The target is a GyrI-like domain-containing protein from Streptomyces.

Target sequence: LGRTQLAVEALRELLDPEAERTAALDVMPAQQVFAVSLDVPEGADLSWYDSAMRDLDAAAGRRPVLPAGGRYEHELFTEGHGRATVYLPADVPLPPGAPDTVRELRLPRRTAVVATHLGPHDDLDLTYGAVGSFAARNGLRAQSIVEEVYLVGPRDTDEPDRWRTLVAWLVEPDAD

Starting binder: MSVKEKEELYSELVEVLKEIIEFMEENGFDEEEIKELKELLEELEERRDTYRLTDLFVKWRFGR

Here is the predicted structure of the unmutated complex.
């Protein structure tokens, strides 16, 4: 009986031996953005993202180049379809003539497990693994929203080894 | 180890622990030991669910 408890505890330590060093709990500040929100249908390719980003670029102009982000609600991955928001930081009102798809939005202050991924997106799933392990080991309940911020992305360079992507999995504040 | 592999291992651990707890309840084992295993079960289920959700995101995001 006690051996069963010890065995399970030993397996748990083997699976999650420590908090992931590349992940941390952090607070993302509230932020004004230009945003395109849409319902992404099951099986969609990435053309919706490309289209949203073109509209955002038209609204914001290309200078200065500020990091784009994506905000993904959990139905996208639990149901295969759901709400996505593509956004750019904004410090001015939306200009007249911006595409009708673009809205002003204020992202709330939010607590997240964050990690910064360097390089190509081929192994970005490992960074999500680190975020998940951090949340699991620390008893944090992952909420329904994942954000990605492309600190250095394809809009900035065509050298994937230079890309830097912030991954943020939102969690409930004060979940110990 | 991948997120999928972690989810799979935690899922197996959860199922095994459930069977052990059921056996202990049916055979009149010490209630405090059963309570401790149930608390561990809840923790393992939370870890499993976190990895499951993470794996689902990875599948959606990367098509894997």
């Amino acid at each position: 009986l006690g051996r069963t408890q010890l065995a399970v505890e030993a397996l748990r330590e083997l699976l999650d031996p420590e908090a992931e060093r590349t992940a941390a709990l952090d607070v993302m500040p509230a932020q004004q953005v230009f945003a395109v929100s849409l319902d992404v249908p099951e099986g969609a390719d990435l053309s919706w993202y490309d289209s949203a980003m073109r509209d955002l670029d038209a609204a914001a102009g290309r200078r200065p180049v500020l990091p784009a982000g994506g905000r993904y609600e959990h139905e996208l991955f639990t149901e295969g379809h759901g709400r996505a928001t593509v956004y750019l930081p904004a410090d001015v009102p939306l200009p007249p003539g911006a595409p009708d798809t673009v809205r002003e939005l204020r992202l709330p202050r939010r607590t997240a497990v964050v990690a910064t991924h360097l390089g190509p997106h081929d192994d970005l799933d490992l960074t999500y693994g680190a975020v998940g392990s951090f949340a699991a080991r620390n008893g944090l309940r992952a909420q329904s929203i994942v954000e990605e911020v492309y600190l250095v992305g394809p809009r900035d360079t065509d050298e994937p080894d230079r890309w830097r992507t912030l991954v943020a999995w939102l969690v409930e504040p004060d979940a110990d | 180890m991948s997120v999928k592999e972690k989810e799979e291992l935690y899922s197996e651990l959860v199922e095994v622990l459930k069977e052990i707890i059921e056996f202990m309840e049916e055979n009149g084992f010490d209630e405090e030991e059963i309570k401790e295993l149930k608390e561990l079960l809840e923790e393992l289920e939370e870890r499993r669910d976190t990895y499951r959700l993470t794996d689902l995101f990875v599948k959606w995001r990367f098509g894997r």

The structures and effects described here are computed predictions, and none has been verified by experiment.

Does the E33Q+T50S+V58K mutant lose affinity for the target? Yes, affinity is predicted to fall, and the model finds no convincing placement for the binder. In the starting design, E33 has no steady contact, T50 rests on the target's G132 and A136, and V58 on its D125. Serine removes a methyl group and lysine replaces a compact side chain with a long, charged one, so either could loosen the fit.

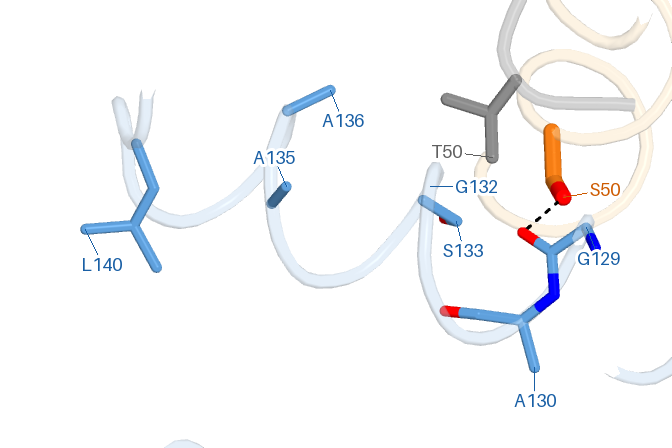
T50S near target G132 and A136, with the old side chain gray, the new one orange and target residues blue. These views use one predicted model apiece and draw its polar contacts as dashes; only those that persist from model to model count as bonds in the text.

Is E36Q+F57L a stronger or weaker binder than the running best, still the starting design? Weaker, by prediction, with no reliable bound arrangement. E36 lies off the interface, but F57 sits in a largely aromatic pocket of target Y72, F77, Y128, V146 and W169. The likelier culprit is leucine, which lacks the broad ring to fill it.

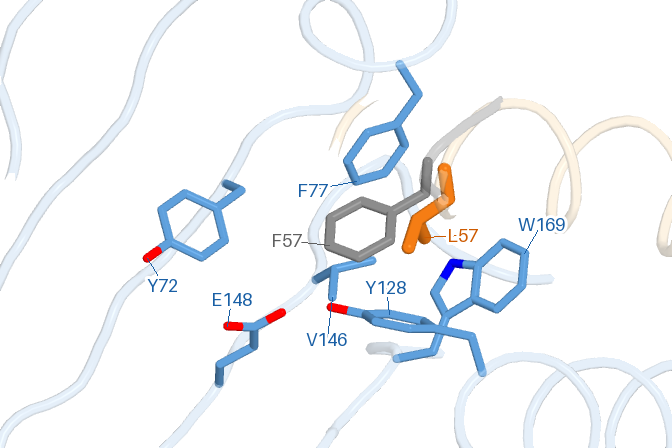
F57L among target Y72, F77, Y128, V146 and W169.

Does K6R+Y10F+R61L strengthen binding? No, predicted binding gets weaker and the docking becomes uncertain. K6 had hydrogen-bonded to target S133, Y10 lay against target L15, and R61 formed a salt bridge with target E148. Leucine cannot make that bridge, a plausible cost, though the other mutations may share the blame.

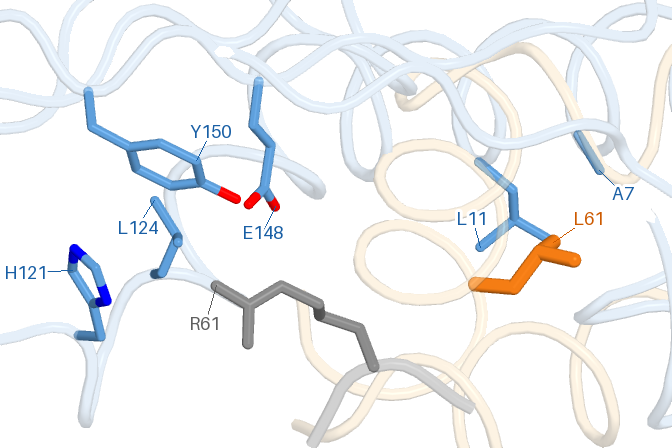
R61L, overlaid on the earlier design's pose, near target E148 and Y150.

Is it true that L9A+E12A+L13V+Y51M would leave binding unaffected? No, predicted binding rises, and this becomes the running best. On the binder's first helix, A9 gains contact with target A10, A12 meets target L6 and A7, and position 13 shifts from target L11 to A7. Smaller side chains may let the helices nestle together. On the second helix, M51 gives up tyrosine's hydrogen bond to target S133 and lies against target G132 and A136. No single mutation can take the credit.

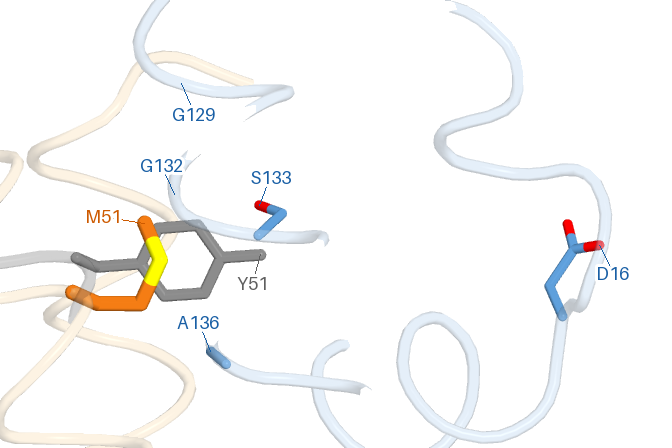
Y51M beside target G132, S133 and A136.

Does the A12M+L53N+R64Q mutant lose affinity? Yes, a large loss is predicted, leaving no trustworthy complex. Methionine may crowd the spot where A12 meets the target, asparagine puts a polar group where L53 touched target F77 and W169, and glutamine lacks the charge that paired R64 with target D125.

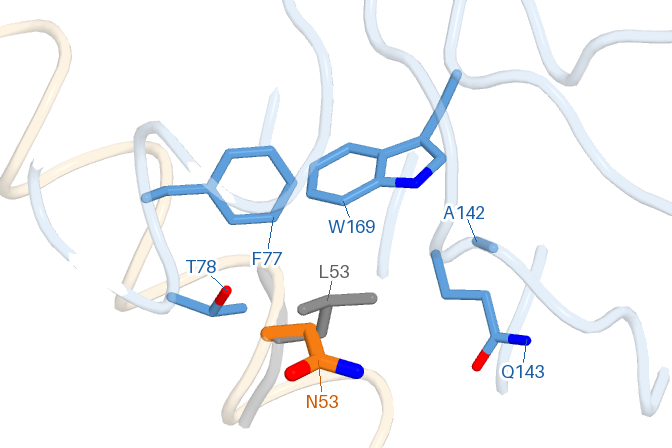
L53N near target F77 and W169.

Is L44Y a stronger or weaker binder than the running best? Stronger, according to the model, so it is carried forward. Neither leucine nor tyrosine at this second-helix position touches the target steadily, and the contacts do not explain the gain.

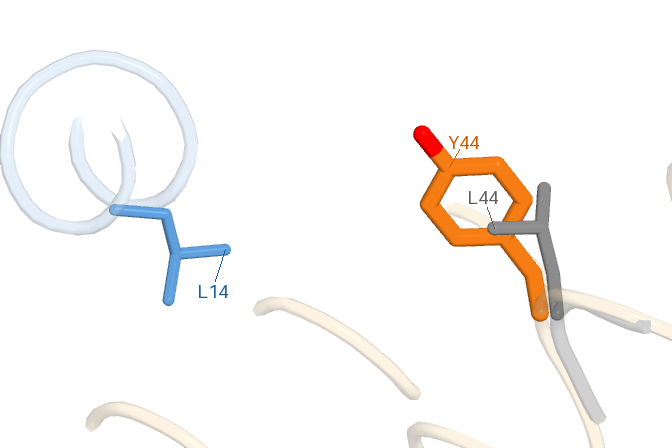
L44Y with target L14.

Does K6D+A12V+V58T strengthen binding? No, predicted binding is much weaker, with no dependable docking. Aspartate reverses the charge of K6 and may be too short to reach target S133. Threonine makes V58's contact with target D125 more polar, while valine, a poorer helix former, replaces an A12 that has no steady contact in the running best.

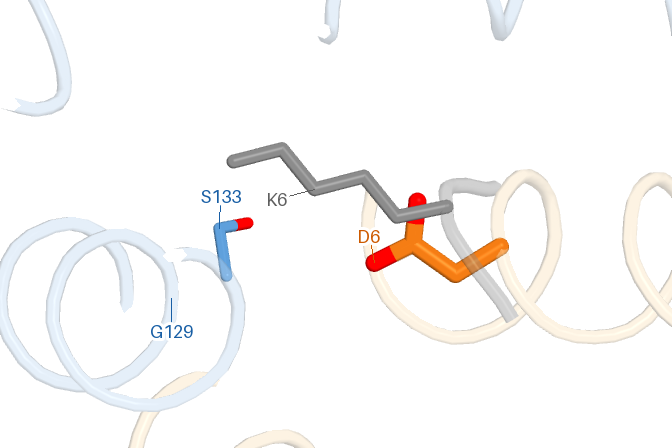
K6D, overlaid on the earlier design's pose, near target G129 and S133.

Is it true that R61Y+F62W would leave binding unaffected? No, predicted binding drops sharply, and the model cannot place the binder with confidence. Tyrosine removes the charge facing target E148, and tryptophan may be too large where F62 fits against target L124, D125 and Y128.

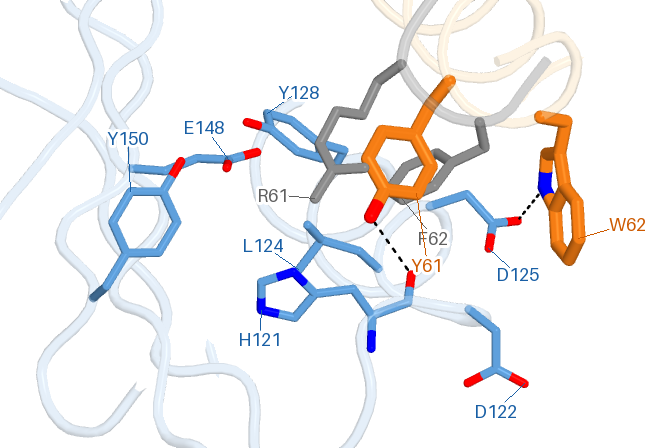
R61Y and F62W near target L124, D125, Y128 and E148.

Does the T50F mutant lose affinity? Yes, it is predicted to. Threonine touches target A135 and A136, whereas the ring reaches target G132, A135, A142 and W169. Binder V58 gains target Y128, but binder L53 loses target F77. A wider set of contacts does not by itself make a better design.

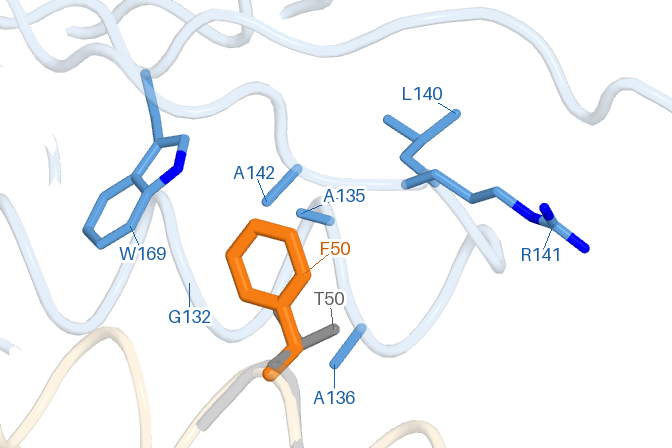
T50F among target G132, A135, A142 and W169.

Is A9T+R47Q+T50F stronger or weaker than the running best? Weaker, in the prediction. F50 makes the same contacts as before, and Q47 still touches target A136 but loses arginine's hydrogen bond to its backbone. Position 9 moves from target A10 to L15, and binder E43 gains a salt bridge with target R12, suggesting a shifted fit that does not pay off.

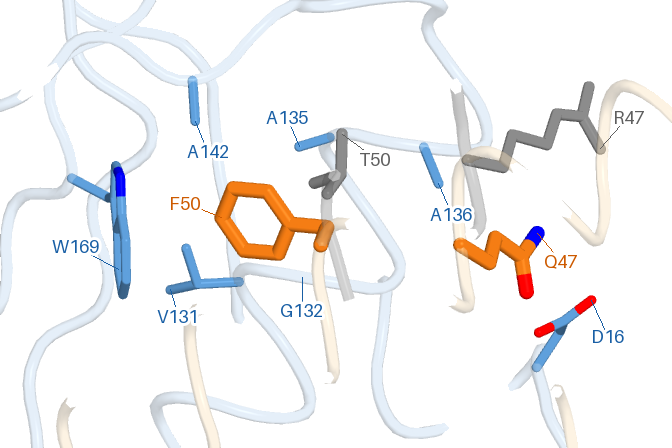
T50F and R47Q near target A135, A136 and W169.

Does T54I strengthen binding? No, modelled binding gets weaker. Isoleucine keeps threonine's contacts with target G132 and W169 and adds target Y128, which binder V58 now touches too. The contacts show no obvious defect, though the larger side chain may fit too tightly.

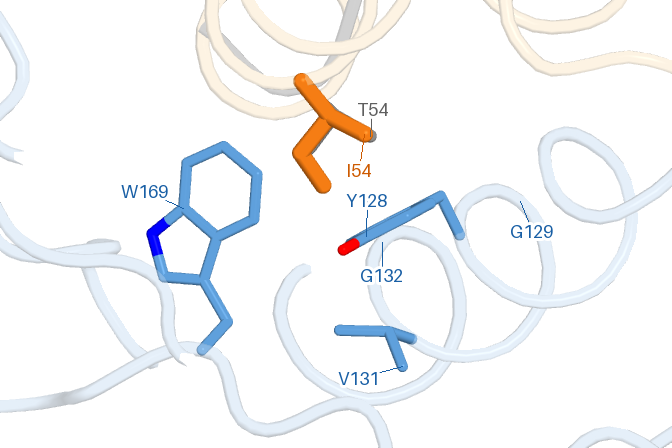
T54I beside target Y128, G132 and W169.

Is it true that W60L would leave binding unaffected? No, a steep drop is predicted. Tryptophan spans target W48, Y72, L76 and F77. Leucine keeps Y72 and F77, loses W48 and L76, and meets target E42, G43, H81 and G82 instead. Neighboring binder residues change partners too, suggesting that the large ring holds this end of the helix in place.

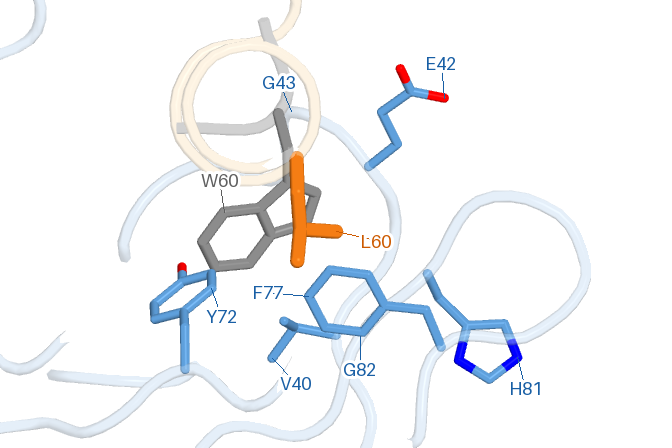
W60L with target E42, G43, Y72, F77, H81 and G82.

Does the R47V+M51W+L53Q mutant lose affinity? Yes, heavily by prediction, and no credible complex emerges. Valine cannot make R47's hydrogen bond to the backbone of target A136, tryptophan adds bulk over target G132, and glutamine brings polarity next to target F77 and W169. Any of these could contribute.

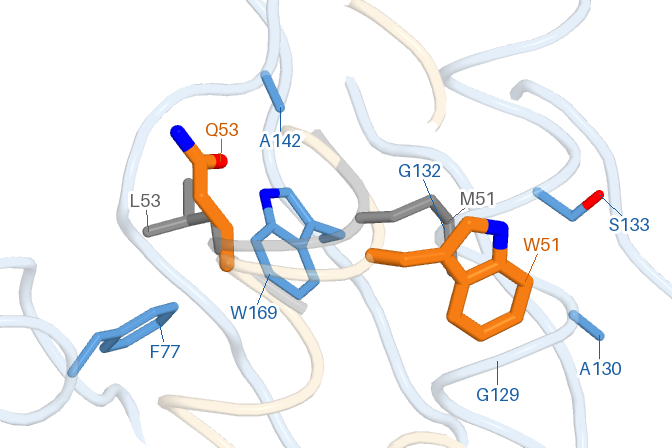
M51W and L53Q near target F77, G132 and W169.

Is T54V+R64K stronger or weaker than the running best? Stronger, the model predicts, and both mutations are kept. Valine is about threonine's size but nonpolar, and it lies against target Y128 and W169, no longer touching target G132. It may suit this aromatic surface without isoleucine's extra bulk. The gain could also come from K64, which keeps the salt bridge to target D125, packs against that residue and hydrogen-bonds to the backbone of target D122.

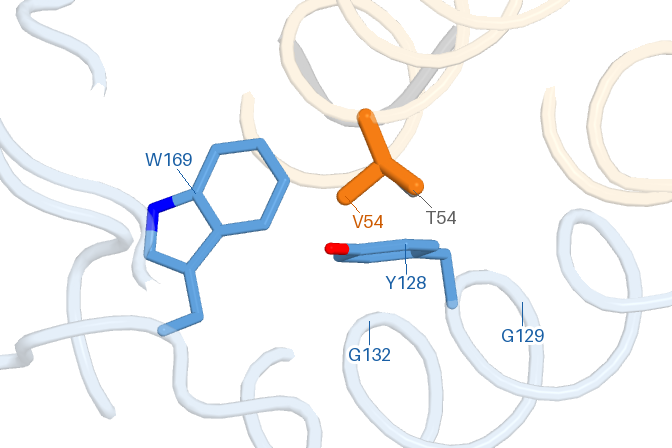
T54V beside target Y128 and W169.

Does V13L+Y44L+T50I+M51Y strengthen binding? No, it is expected to get far weaker. L13 reaches target A7, A10 and L11, L44 grazes target L14, I50 spreads over target G132, A135 and A136, and Y51 hydrogen-bonds to target E13. Meanwhile, binder K6 loses its hydrogen bond to the backbone of target G129. Larger side chains may be displacing the first helix, and reverting Y44 undoes a mutation that helped on its own.

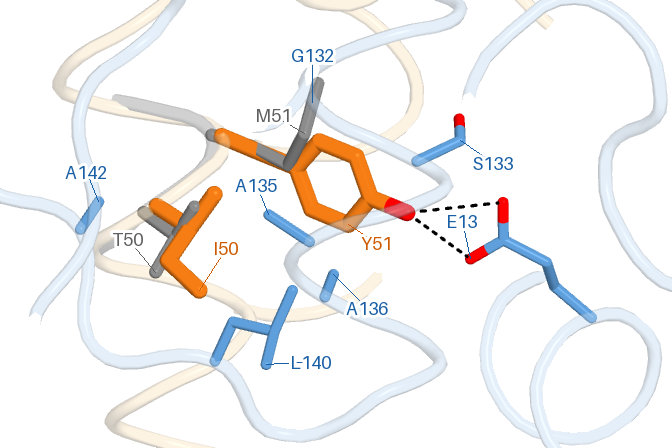
T50I and M51Y near target E13, G132, S133 and A136.

Is it true that E7Y+E42K+T50F would leave binding unaffected? No, predicted binding rises, giving a new running best. Neither position 7 nor 42 touches the target steadily, before or after. Where T50 met only target A136, F50 contacts target G132, A135, A142 and W169, and this time also L140, R141 and V171. T50F was unfavorable earlier, so its effect may depend on context. Perhaps V54, a helical turn away, lets the ring sit deeper, but the two accompanying mutations could also supply the gain.

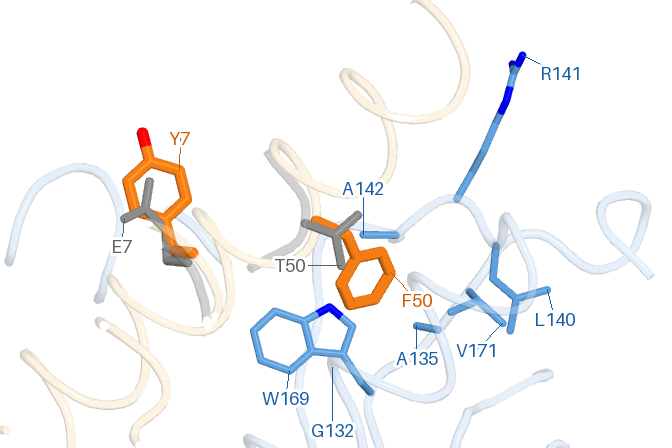
T50F and E7Y, with target G132, A135, L140, R141, A142, W169 and V171.

Does the Y10L+F50H mutant lose affinity? Yes, the computed loss is large. The smaller, more polar histidine no longer reaches target L140, R141 or V171, and L10 trades tyrosine's contacts with target E13 and A136 for target L14. Both rings may matter to the fit.

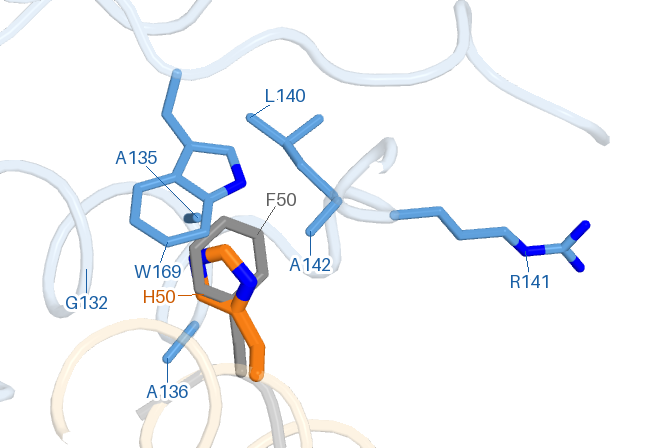
F50H near target G132, A135, A142 and W169.

Is A9M+E19Y+F50Y+L56Y stronger or weaker than the running best? Much weaker, by prediction. M9 loses alanine's contacts with target E9 and A10, Y19 loses the salt bridge to target R3, and Y56 keeps target F77 but not T78. Y50 retains only target G132, A135 and A142, perhaps because its hydroxyl is unwelcome deeper in this mostly nonpolar pocket.

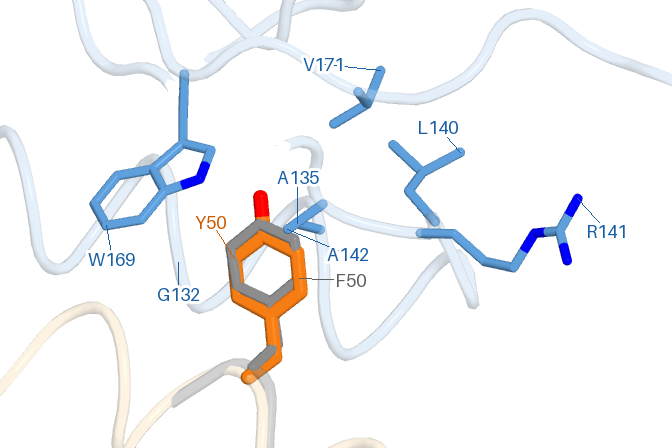
F50Y near target G132, A135, A142 and W169.

Does Y10K+L56K+F57H+R61N strengthen binding? No, predicted binding falls a long way, with no well-defined complex. Lysines replace the packing side chains at positions 10 and 56, histidine brings polarity into F57's aromatic pocket, and asparagine removes the charge paired with target E148. Their separate costs cannot be untangled.

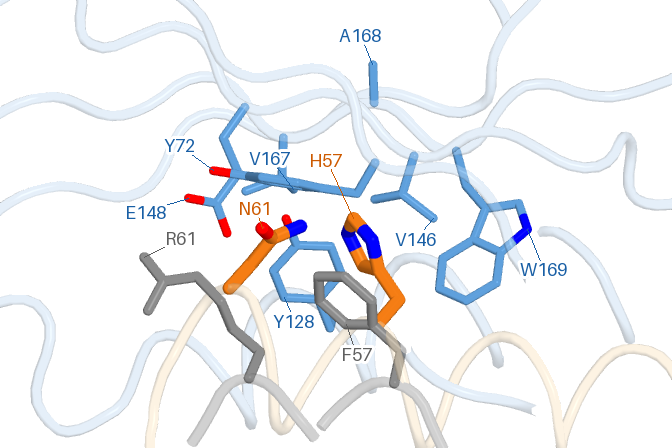
F57H and R61N, overlaid on the earlier design's pose, near target Y72, Y128, E148 and W169.

The best design overall carries E7Y+L9A+E12A+L13V+E42K+L44Y+T50F+Y51M+T54V+R64K. It is predicted to bind far better than the starting design, with a confidently modelled interface.

Final binder: MSVKEKYEAYSAVVEVLKEIIEFMEENGFDEEEIKELKELLKEYEERRDFMRLVDLFVKWRFGK

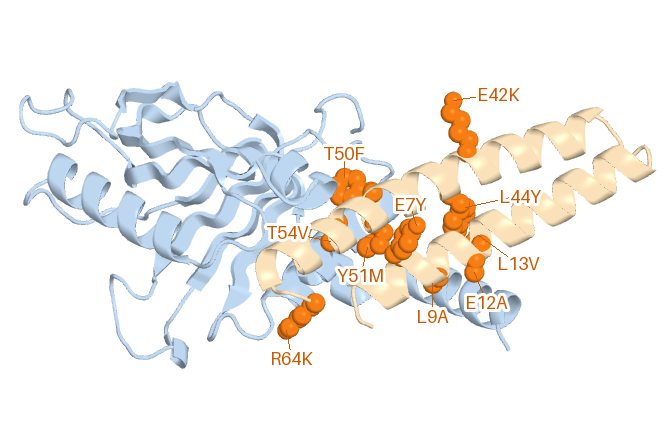
The final complex, with the target pale blue, the binder pale orange and side chains that differ from the start as orange spheres.

For this target, the predictions favor a nonpolar face on the binder's second helix. F57 and W60 sit against the target's aromatic patch around Y72 and F77, and F62 against target L124 and Y128, supported by medium-sized hydrophobic residues at binder positions 51, 53, 54, 56 and 58. Phenylalanine at 50 fills the pocket by target L140 and V171, though it is favored only in the final design's context.

Around that face, the predictions favor positive charges at binder 61 and 64 for target E148 and D125, and a negative one at 19 for target R3. K6 and R47 supply hydrogen bonds, while small residues at 9, 12 and 13, alongside Y10, suit the first helix. Tyrosine at 44 helps without an evident contact.

The predictions argue against shrinking W60 or putting isoleucine at 54. Less certainly, since these changes came in groups, they also disfavor replacing F57, adding polarity to the nonpolar face, removing the paired charges or crowding the first helix.